# Side-chain replacements in a nanobody against tubulin-specific chaperone A

The surface covered by this nanobody was a helical face of tubulin-specific chaperone A from Carpediemonas membranifera. It was rich in charged side chains, with a tyrosine, a methionine and a few aliphatic residues offering nonpolar contact. All structures and binding outcomes were computed, not measured.

Target: MEKQLKIKLGVVKRTTKDVYSYHKEVEEETAKLPSFTDEFKIKQQKESIAESKLMVRDSKKRLGTALAELKAMVSDNIAVETSEDGAEVKKAIKEAEEAIAME

Starting nanobody: QVQLQESGGGSVQAGGSLKLSCAASGRTSKIREMGWFRQAPGQDREFVATIDRDGDTEYADSVKGRFTISRDNAKNTGYLQMNSLKPEDTAVYYCAASEFGAGGPVSGYDYWGQGTQVTVSS

This is the structural model for those sequences.
Amino acid sequence: MEKQLKIKLGVVKRTTKDVYSYHKEVEEETAKLPSFTDEFKIKQQKESIAESKLMVRDSKKRLGTALAELKAMVSDNIAVETSEDGAEVKKAIKEAEEAIAME
Amino acid sequence: QVQLQESGGGSVQAGGSLKLSCAASGRTSKIREMGWFRQAPGQDREFVATIDRDGDTEYADSVKGRFTISRDNAKNTGYLQMNSLKPEDTAVYYCAASEFGAGGPVSGYDYWGQGTQVTVSS
Repeated sequence: MEKQLKIKLGVVKRTTKDVYSYHKEVEEETAKLPSFTDEFKIKQQKESIAESKLMVRDSKKRLGTALAELKAMVSDNIAVETSEDGAEVKKAIKEAEEAIAME
Repeated sequence: QVQLQESGGGSVQAGGSLKLSCAASGRTSKIREMGWFRQAPGQDREFVATIDRDGDTEYADSVKGRFTISRDNAKNTGYLQMNSLKPEDTAVYYCAASEFGAGGPVSGYDYWGQGTQVTVSS
């Protein structure tokens, strides 16, 4: 029980970081676009931006799955809700939900 | 579209050390997580250690304090330093990688090496 909870919690925390990391990549790649003047390099940069946007979408999907699994485990174990581990889990759930909601 | 190649396996006496390497090639810019797993005959693949792009690590309890995972993002290479080796560490060691944060579950890893044998004799 506790071991499986820590595993699912770890996956949620790591995939939450993915969403923010890929979103940051989109922002950074987009900010560089005006600095390119060669049409071939502009096309390559636009393709890179599009791929990074797909990674944001895909990381949100992975996070959503991991979050649902964590929530189901917590729902089945009332003791987790009232423990010190429960506070850490509630924080991770909130942060994951914020990452998924990020435009 | 990521290829992984392990190296550094071999035979050592109990108490000895080995350092495994995992070279990644292909579309390595999207690698978020690199991990090490191992499989002894007749057993399922077992999580050993994982490291994300920021350097955050997780270890199986059985190897904590003896093994150290690291990575060199510029070289797209992961490492597993194995100290104080025991006969029960004998297994094929697999490098794994994910485009996402994966942690310990095998299902989180999309790319796998072919494995390198580690044998620890008593």

Numbering ran sequentially along each chain, without an antibody scheme. At the start, the binder's CDR1 faced the target's Y22, E25 and E51, CDR2 paired acidic residues with target R14 and K17, and CDR3 reached from target I7 to R62. Each round was built on and compared with the reference, the best design up to then.

## Round 1: P105I

Relative to the reference, P105I made the predicted interaction much weaker. In CDR3, P105 had rested against the target's I7 and V11. Isoleucine would seem to suit those aliphatic neighbours, but the variant could not be placed reliably. Proline's backbone restraint may have mattered in this glycine-rich version of the loop. The starting design stayed the reference.

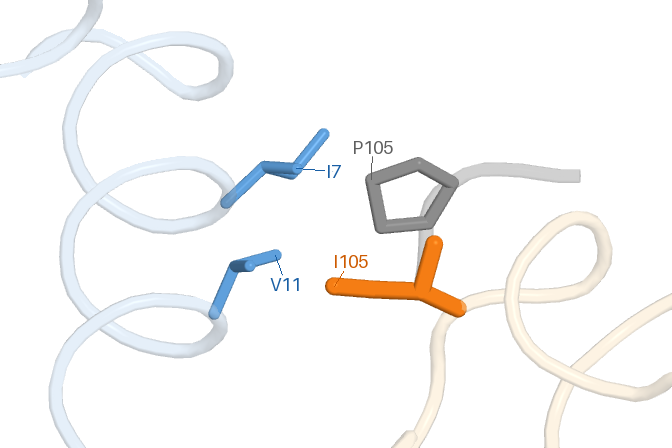
P105I beside target I7 and V11, with the old side chain gray, the new one orange and target residues blue. Here and below, any dashes link polar atoms that lie close in one sampled model; the text counts only contacts that most of the models share.

## Round 2: G101Y

The binder bearing G101Y was predicted to engage the target less tightly than the reference. The backbone of G101, in CDR3, had hydrogen-bonded to target D18. With tyrosine there, no dependable binding geometry emerged, so contacts could not explain the loss. The replacement was dropped.

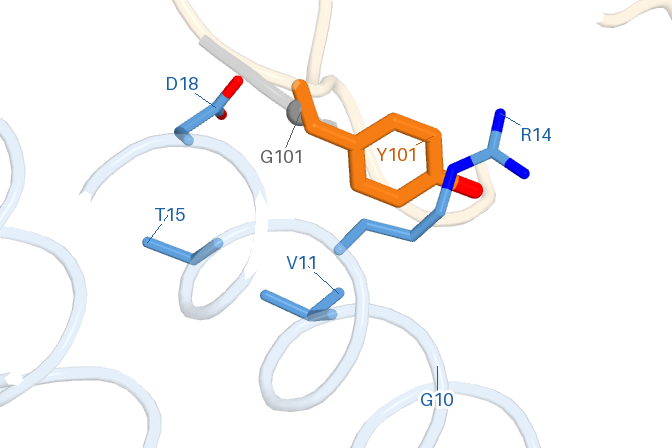
G101Y with target G10, V11, R14, T15 and D18.

## Round 3: E99M

Predicted affinity was compromised by E99M. This CDR3 position kept its backbone hydrogen bond to target Y22 but stopped packing against target M55. Binder F100 also left Y22, although binder K30 gained a salt bridge to target E29. The more hydrophobic side chain thus brought less packing, a plausible cause of the decline, and was not kept.

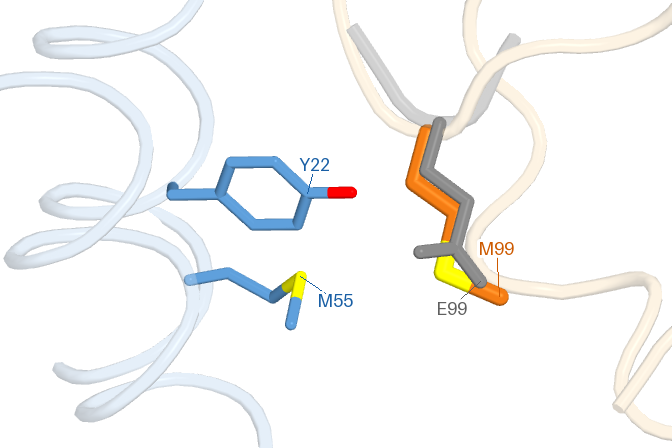
E99M near target Y22 and M55.

## Round 4: D54S

The computed verdict on D54S was reduced binding. In CDR2, D54 had formed a salt bridge with target K17, whereas serine offered only a hydrogen bond. A neutral hydroxyl was probably a poorer partner for lysine than a carboxylate, and the aspartate stayed.

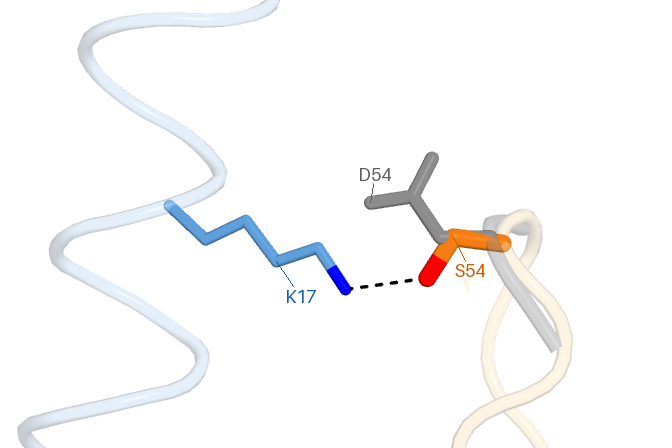
D54S next to target K17.

## Round 5: D56Y

In this binder, D56Y lowered predicted affinity. D56, also in CDR2, had made a salt bridge to target K17 and a backbone hydrogen bond to target R14. The variant's placement was uncertain, but removing an acid from this basic patch was a likely cost. It was set aside.

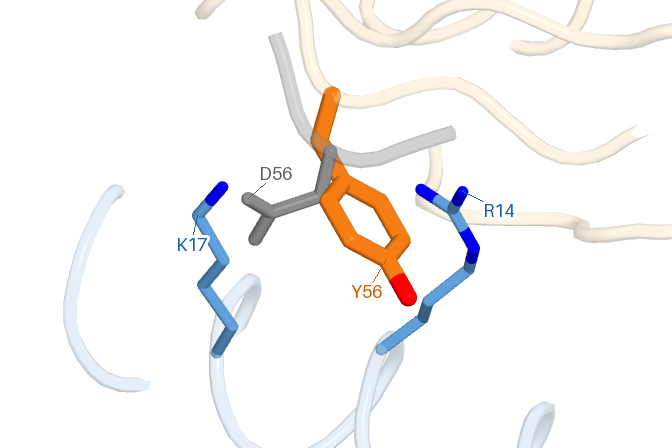
D56Y with target R14 and K17.

## Round 6: E99K/G101L/V106I

With E99K/G101L/V106I, all in CDR3, modelled binding deteriorated versus the reference. K99 added a salt bridge to target E51, and L101 packed against target R14, K17 and D18 while keeping the backbone bond to D18. Position 106 made no lasting contact before or after.

Binder K30 gained bonds to target E29 and S48, but binder E33 and D52 lost their salt bridges to target R14. This mixed exchange did not identify a responsible replacement, and the set was discarded.

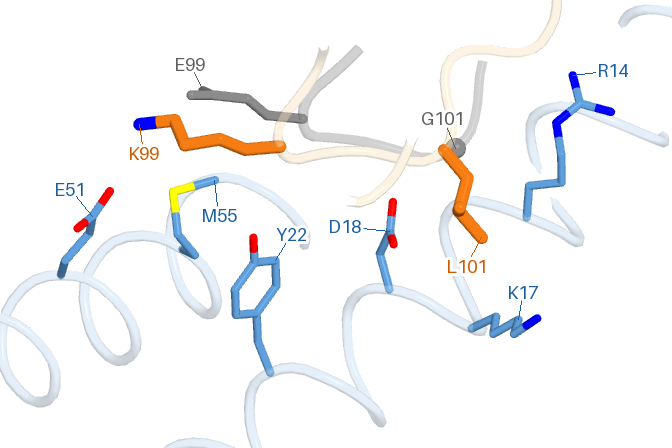
G101L and E99K among target R14, K17, D18, Y22, E51 and M55.

## Round 7: R32A/T50L/G103F

R32A/T50L/G103F left the predicted interaction far weaker than that of the reference. R32, in CDR1, had packed on target Y22 and paired with E25, while binder T50 in CDR2 and G103 in CDR3 only grazed target R14. No trustworthy complex was obtained, so the shortened side chain could not be separated from the added bulk near R14. None was retained.

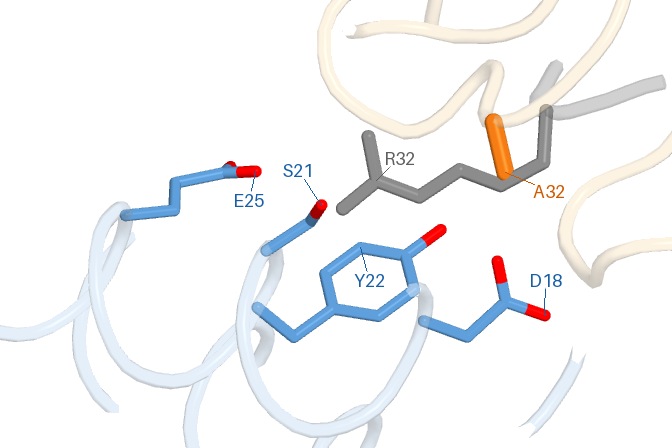
R32A with target D18, S21, Y22 and E25.

## Round 8: R27H/A102V/G108K

The binder carrying R27H/A102V/G108K was expected to hold the target much less tightly. R27, in CDR1, had paired with target E51. In CDR3, A102 had brushed target V11 and R14, and the G108 backbone had bonded to target R62. Histidine is mostly uncharged, and lysine might repel R62, but without a credible pose both explanations remained guesses. The reference stood.

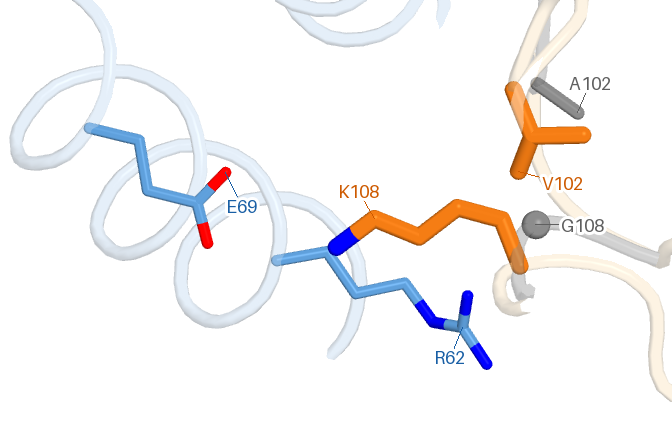
A102V and G108K, with target R62 and E69.

## Round 9: R32Q/G101L/G104P

Predicted affinity improved with R32Q/G101L/G104P. Binder position 32 exchanged its contacts with target Y22 and E25 for hydrogen bonds to D18 and S21, which suit an amide. L101 again lay against target R14, K17 and D18, whose side chains offer nonpolar stems. P104 had no persistent contact, like the glycine before it, but may have stiffened CDR3.

Binder K30 gained the salt bridge to target E29. Binder E33 and D52 lost theirs to target R14, as in round 6, so that loss did not preclude a gain. No single replacement could be credited, and all three entered the new reference.

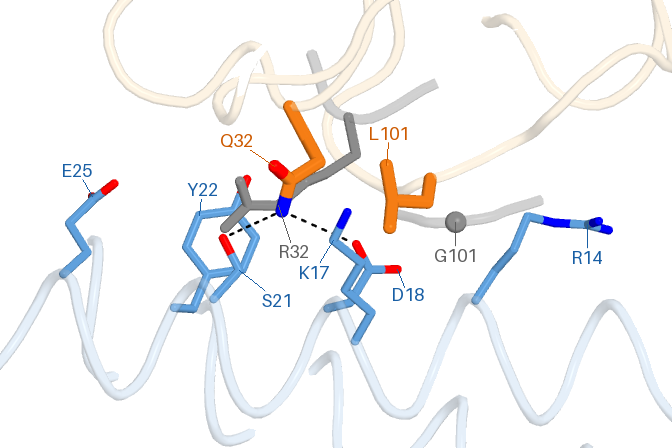
G101L and R32Q with target R14, K17, D18, S21, Y22 and E25.

## Round 10: E99K

For E99K, the computed verdict was improved binding. Lysine kept the backbone bond to target Y22 and added a salt bridge to target E51, while binder K30 gained packing on Y22. Turning a like charge near E51 into an opposite one probably helped. Made alone on this reference, the replacement showed a benefit unseen in the round 6 combination, and it was carried forward.

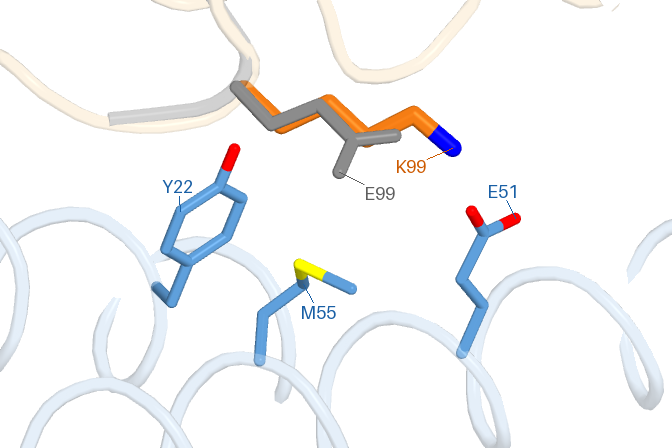
E99K near target Y22, E51 and M55.

## Round 11: R53K

R53K lowered the binder's predicted affinity. At this CDR2 position, lysine preserved the salt bridge to target E25 but lost the hydrogen bond to S21. Binder F100 also left target D58, despite new contacts from binder R27 to target E51 and binder Q32 to target Y22. Arginine's broad guanidinium group seemed better able to serve E25 and S21 together, and it stayed.

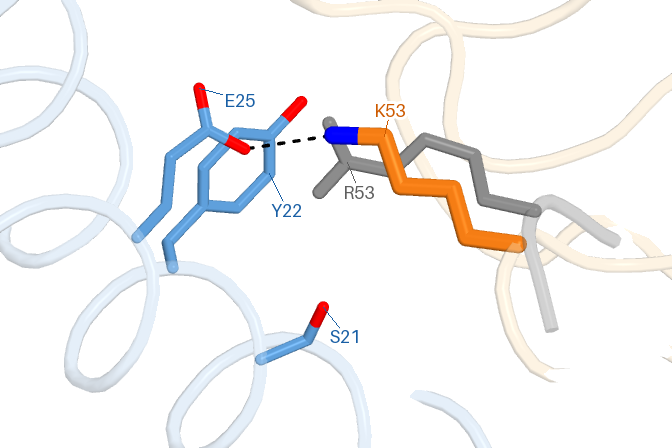
R53K with target S21, Y22 and E25.

## Round 12: Q32L/S107P/Y109W

Modelled binding deteriorated sharply with Q32L/S107P/Y109W. L32 packed against target D18, S21 and Y22 but could not make glutamine's hydrogen bonds. CDR3 positions 107 and 109 formed no stable target contacts either way.

Binder R53, K99 and F100 lost contacts with target S21, E51 and D58, respectively, although binder R27 gained E51 and F100 gained Y22. A disrupted polar network was plausible, as was an altered CDR3 shape. The set was rejected.

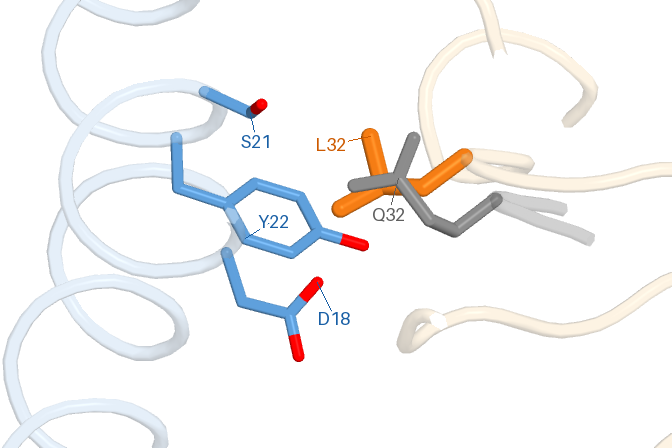
Q32L against target D18, S21 and Y22.

## Round 13: K30E/L101K/A102W

Compared with the reference, K30E/L101K/A102W made the predicted interaction much weaker. K30, in CDR1, had paired with target E25 and E29, hydrogen-bonded to Y22, S48 and S52, and packed near E51. The variant had no convincing pose. Glutamate facing those acids was a natural suspect, but binder K101 also brought positive charge toward target R14 and K17, and binder W102 added bulk near R14. Nothing was adopted.

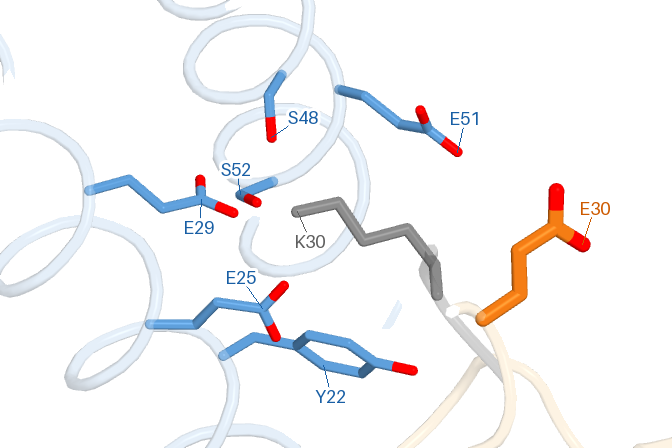
K30E with target Y22, E25, E29, S48, E51 and S52.

## Round 14: S29T/K99E/L101Y

The binder with S29T/K99E/L101Y was modelled as engaging the target far less tightly. Its position 29, in CDR1, stayed marginal. E99 gave up the salt bridge to target E51 and packed on M55, while Y101 made the same kinds of contact as leucine.

In CDR2, D52 and D54 lost their salt bridges to target K17, and R53 lost target S21. Reversing round 10 probably contributed, and the tyrosine may have disturbed the neighbouring loop. The reference was kept.

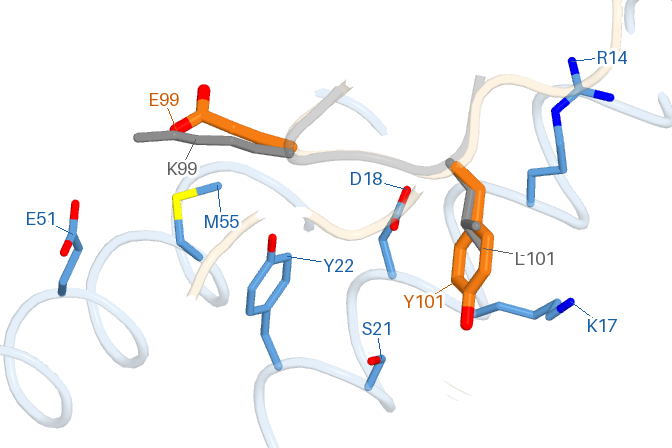
L101Y and K99E among target R14, K17, D18, S21, Y22, E51 and M55.

## Round 15: P105I

On this reference, P105I improved predicted affinity. The proline no longer held a steady target contact, and isoleucine lightly touched target I7, V11 and R14. Binder F100 gained packing on target Y22 as binder K30 lost it.

These small shifts explained little. The contrast with round 1 suggested a dependence on context, perhaps because binder P104 now restrained the loop. This variant became the reference.

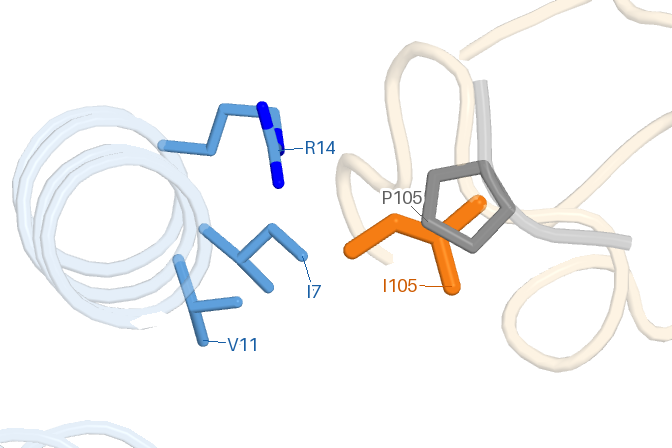
P105I beside target I7, V11 and R14.

## Round 16: I105M

The computed verdict on I105M was essentially unchanged binding. Methionine packed against target V11 in place of isoleucine's glancing contacts, and binder K30 regained its packing on target Y22. This edge of the site apparently accepted either hydrophobic side chain, and the reference kept isoleucine.

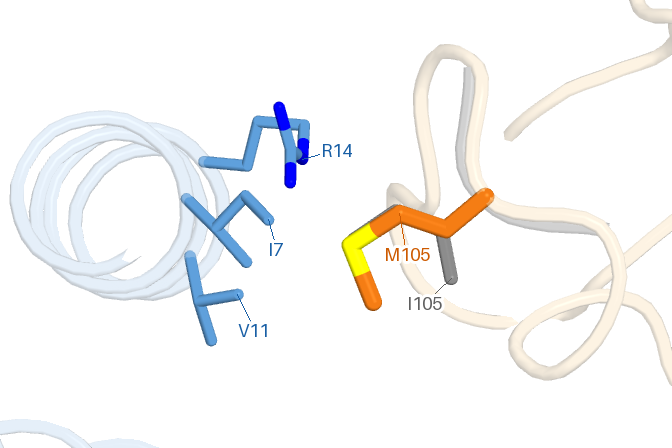
I105M near target I7, V11 and R14.

## Round 17: R53A/F100N/G103S

R53A/F100N/G103S greatly lowered predicted affinity. Binder R53 had engaged target S21, Y22 and E25, and the F100 ring in CDR3 had lain against target D18, Y22, M55, D58, S59 and R62. Binder G103 had only skimmed target R14. The variant could not be positioned with confidence. Losing two well-connected side chains probably mattered, though their shares were unresolved, and the set was dropped.

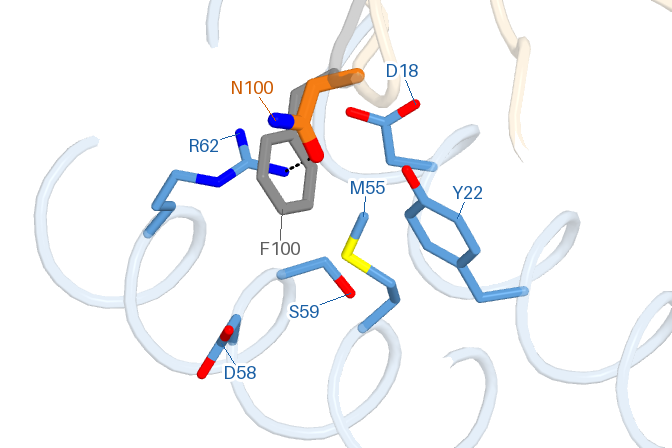
F100N with target D18, Y22, M55, D58, S59 and R62.

## The resulting design

The best design came from round 15 and carried R32Q/E99K/G101L/G104P/P105I. Its interface was modelled with confidence, and it was predicted to bind far better than the start.

Final nanobody: QVQLQESGGGSVQAGGSLKLSCAASGRTSKIQEMGWFRQAPGQDREFVATIDRDGDTEYADSVKGRFTISRDNAKNTGYLQMNSLKPEDTAVYYCAASKFLAGPIVSGYDYWGQGTQVTVSS

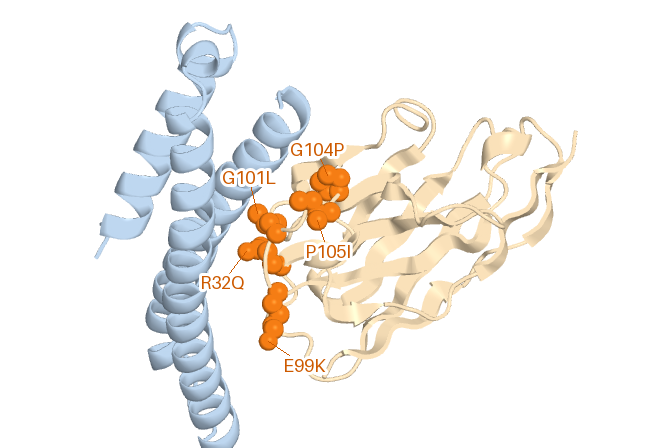
The whole final complex, with the target pale blue, the binder pale orange and side chains differing from the start as orange spheres.

## What the target wanted

The predictions favored charges matched to each patch. Binder K30 and R53 served the acidic region around target E25, with R53 also bonding to S21, while binder D52 and D56 paired with target K17. Aspartate beat serine at binder position 54, and lysine beat glutamate at 99, although neither salt bridge appeared in the final model.

Between those patches, the favored design placed binder Q32 against target D18 and S21, the F100 ring across target Y22 and M55, and L101 along target R14, K17 and D18. Support for these came from contacts and combined replacements. Binder position 105 took isoleucine or methionine in the remodelled CDR3.

The predictions argued against removing acids at binder positions 54 and 56, and against lysine at 53, methionine at 99 and tyrosine at 101. Combinations that reversed the charge of binder K30 or removed the F100 ring also fared poorly. P105I showed that a preference seen in one version of a loop need not hold in another.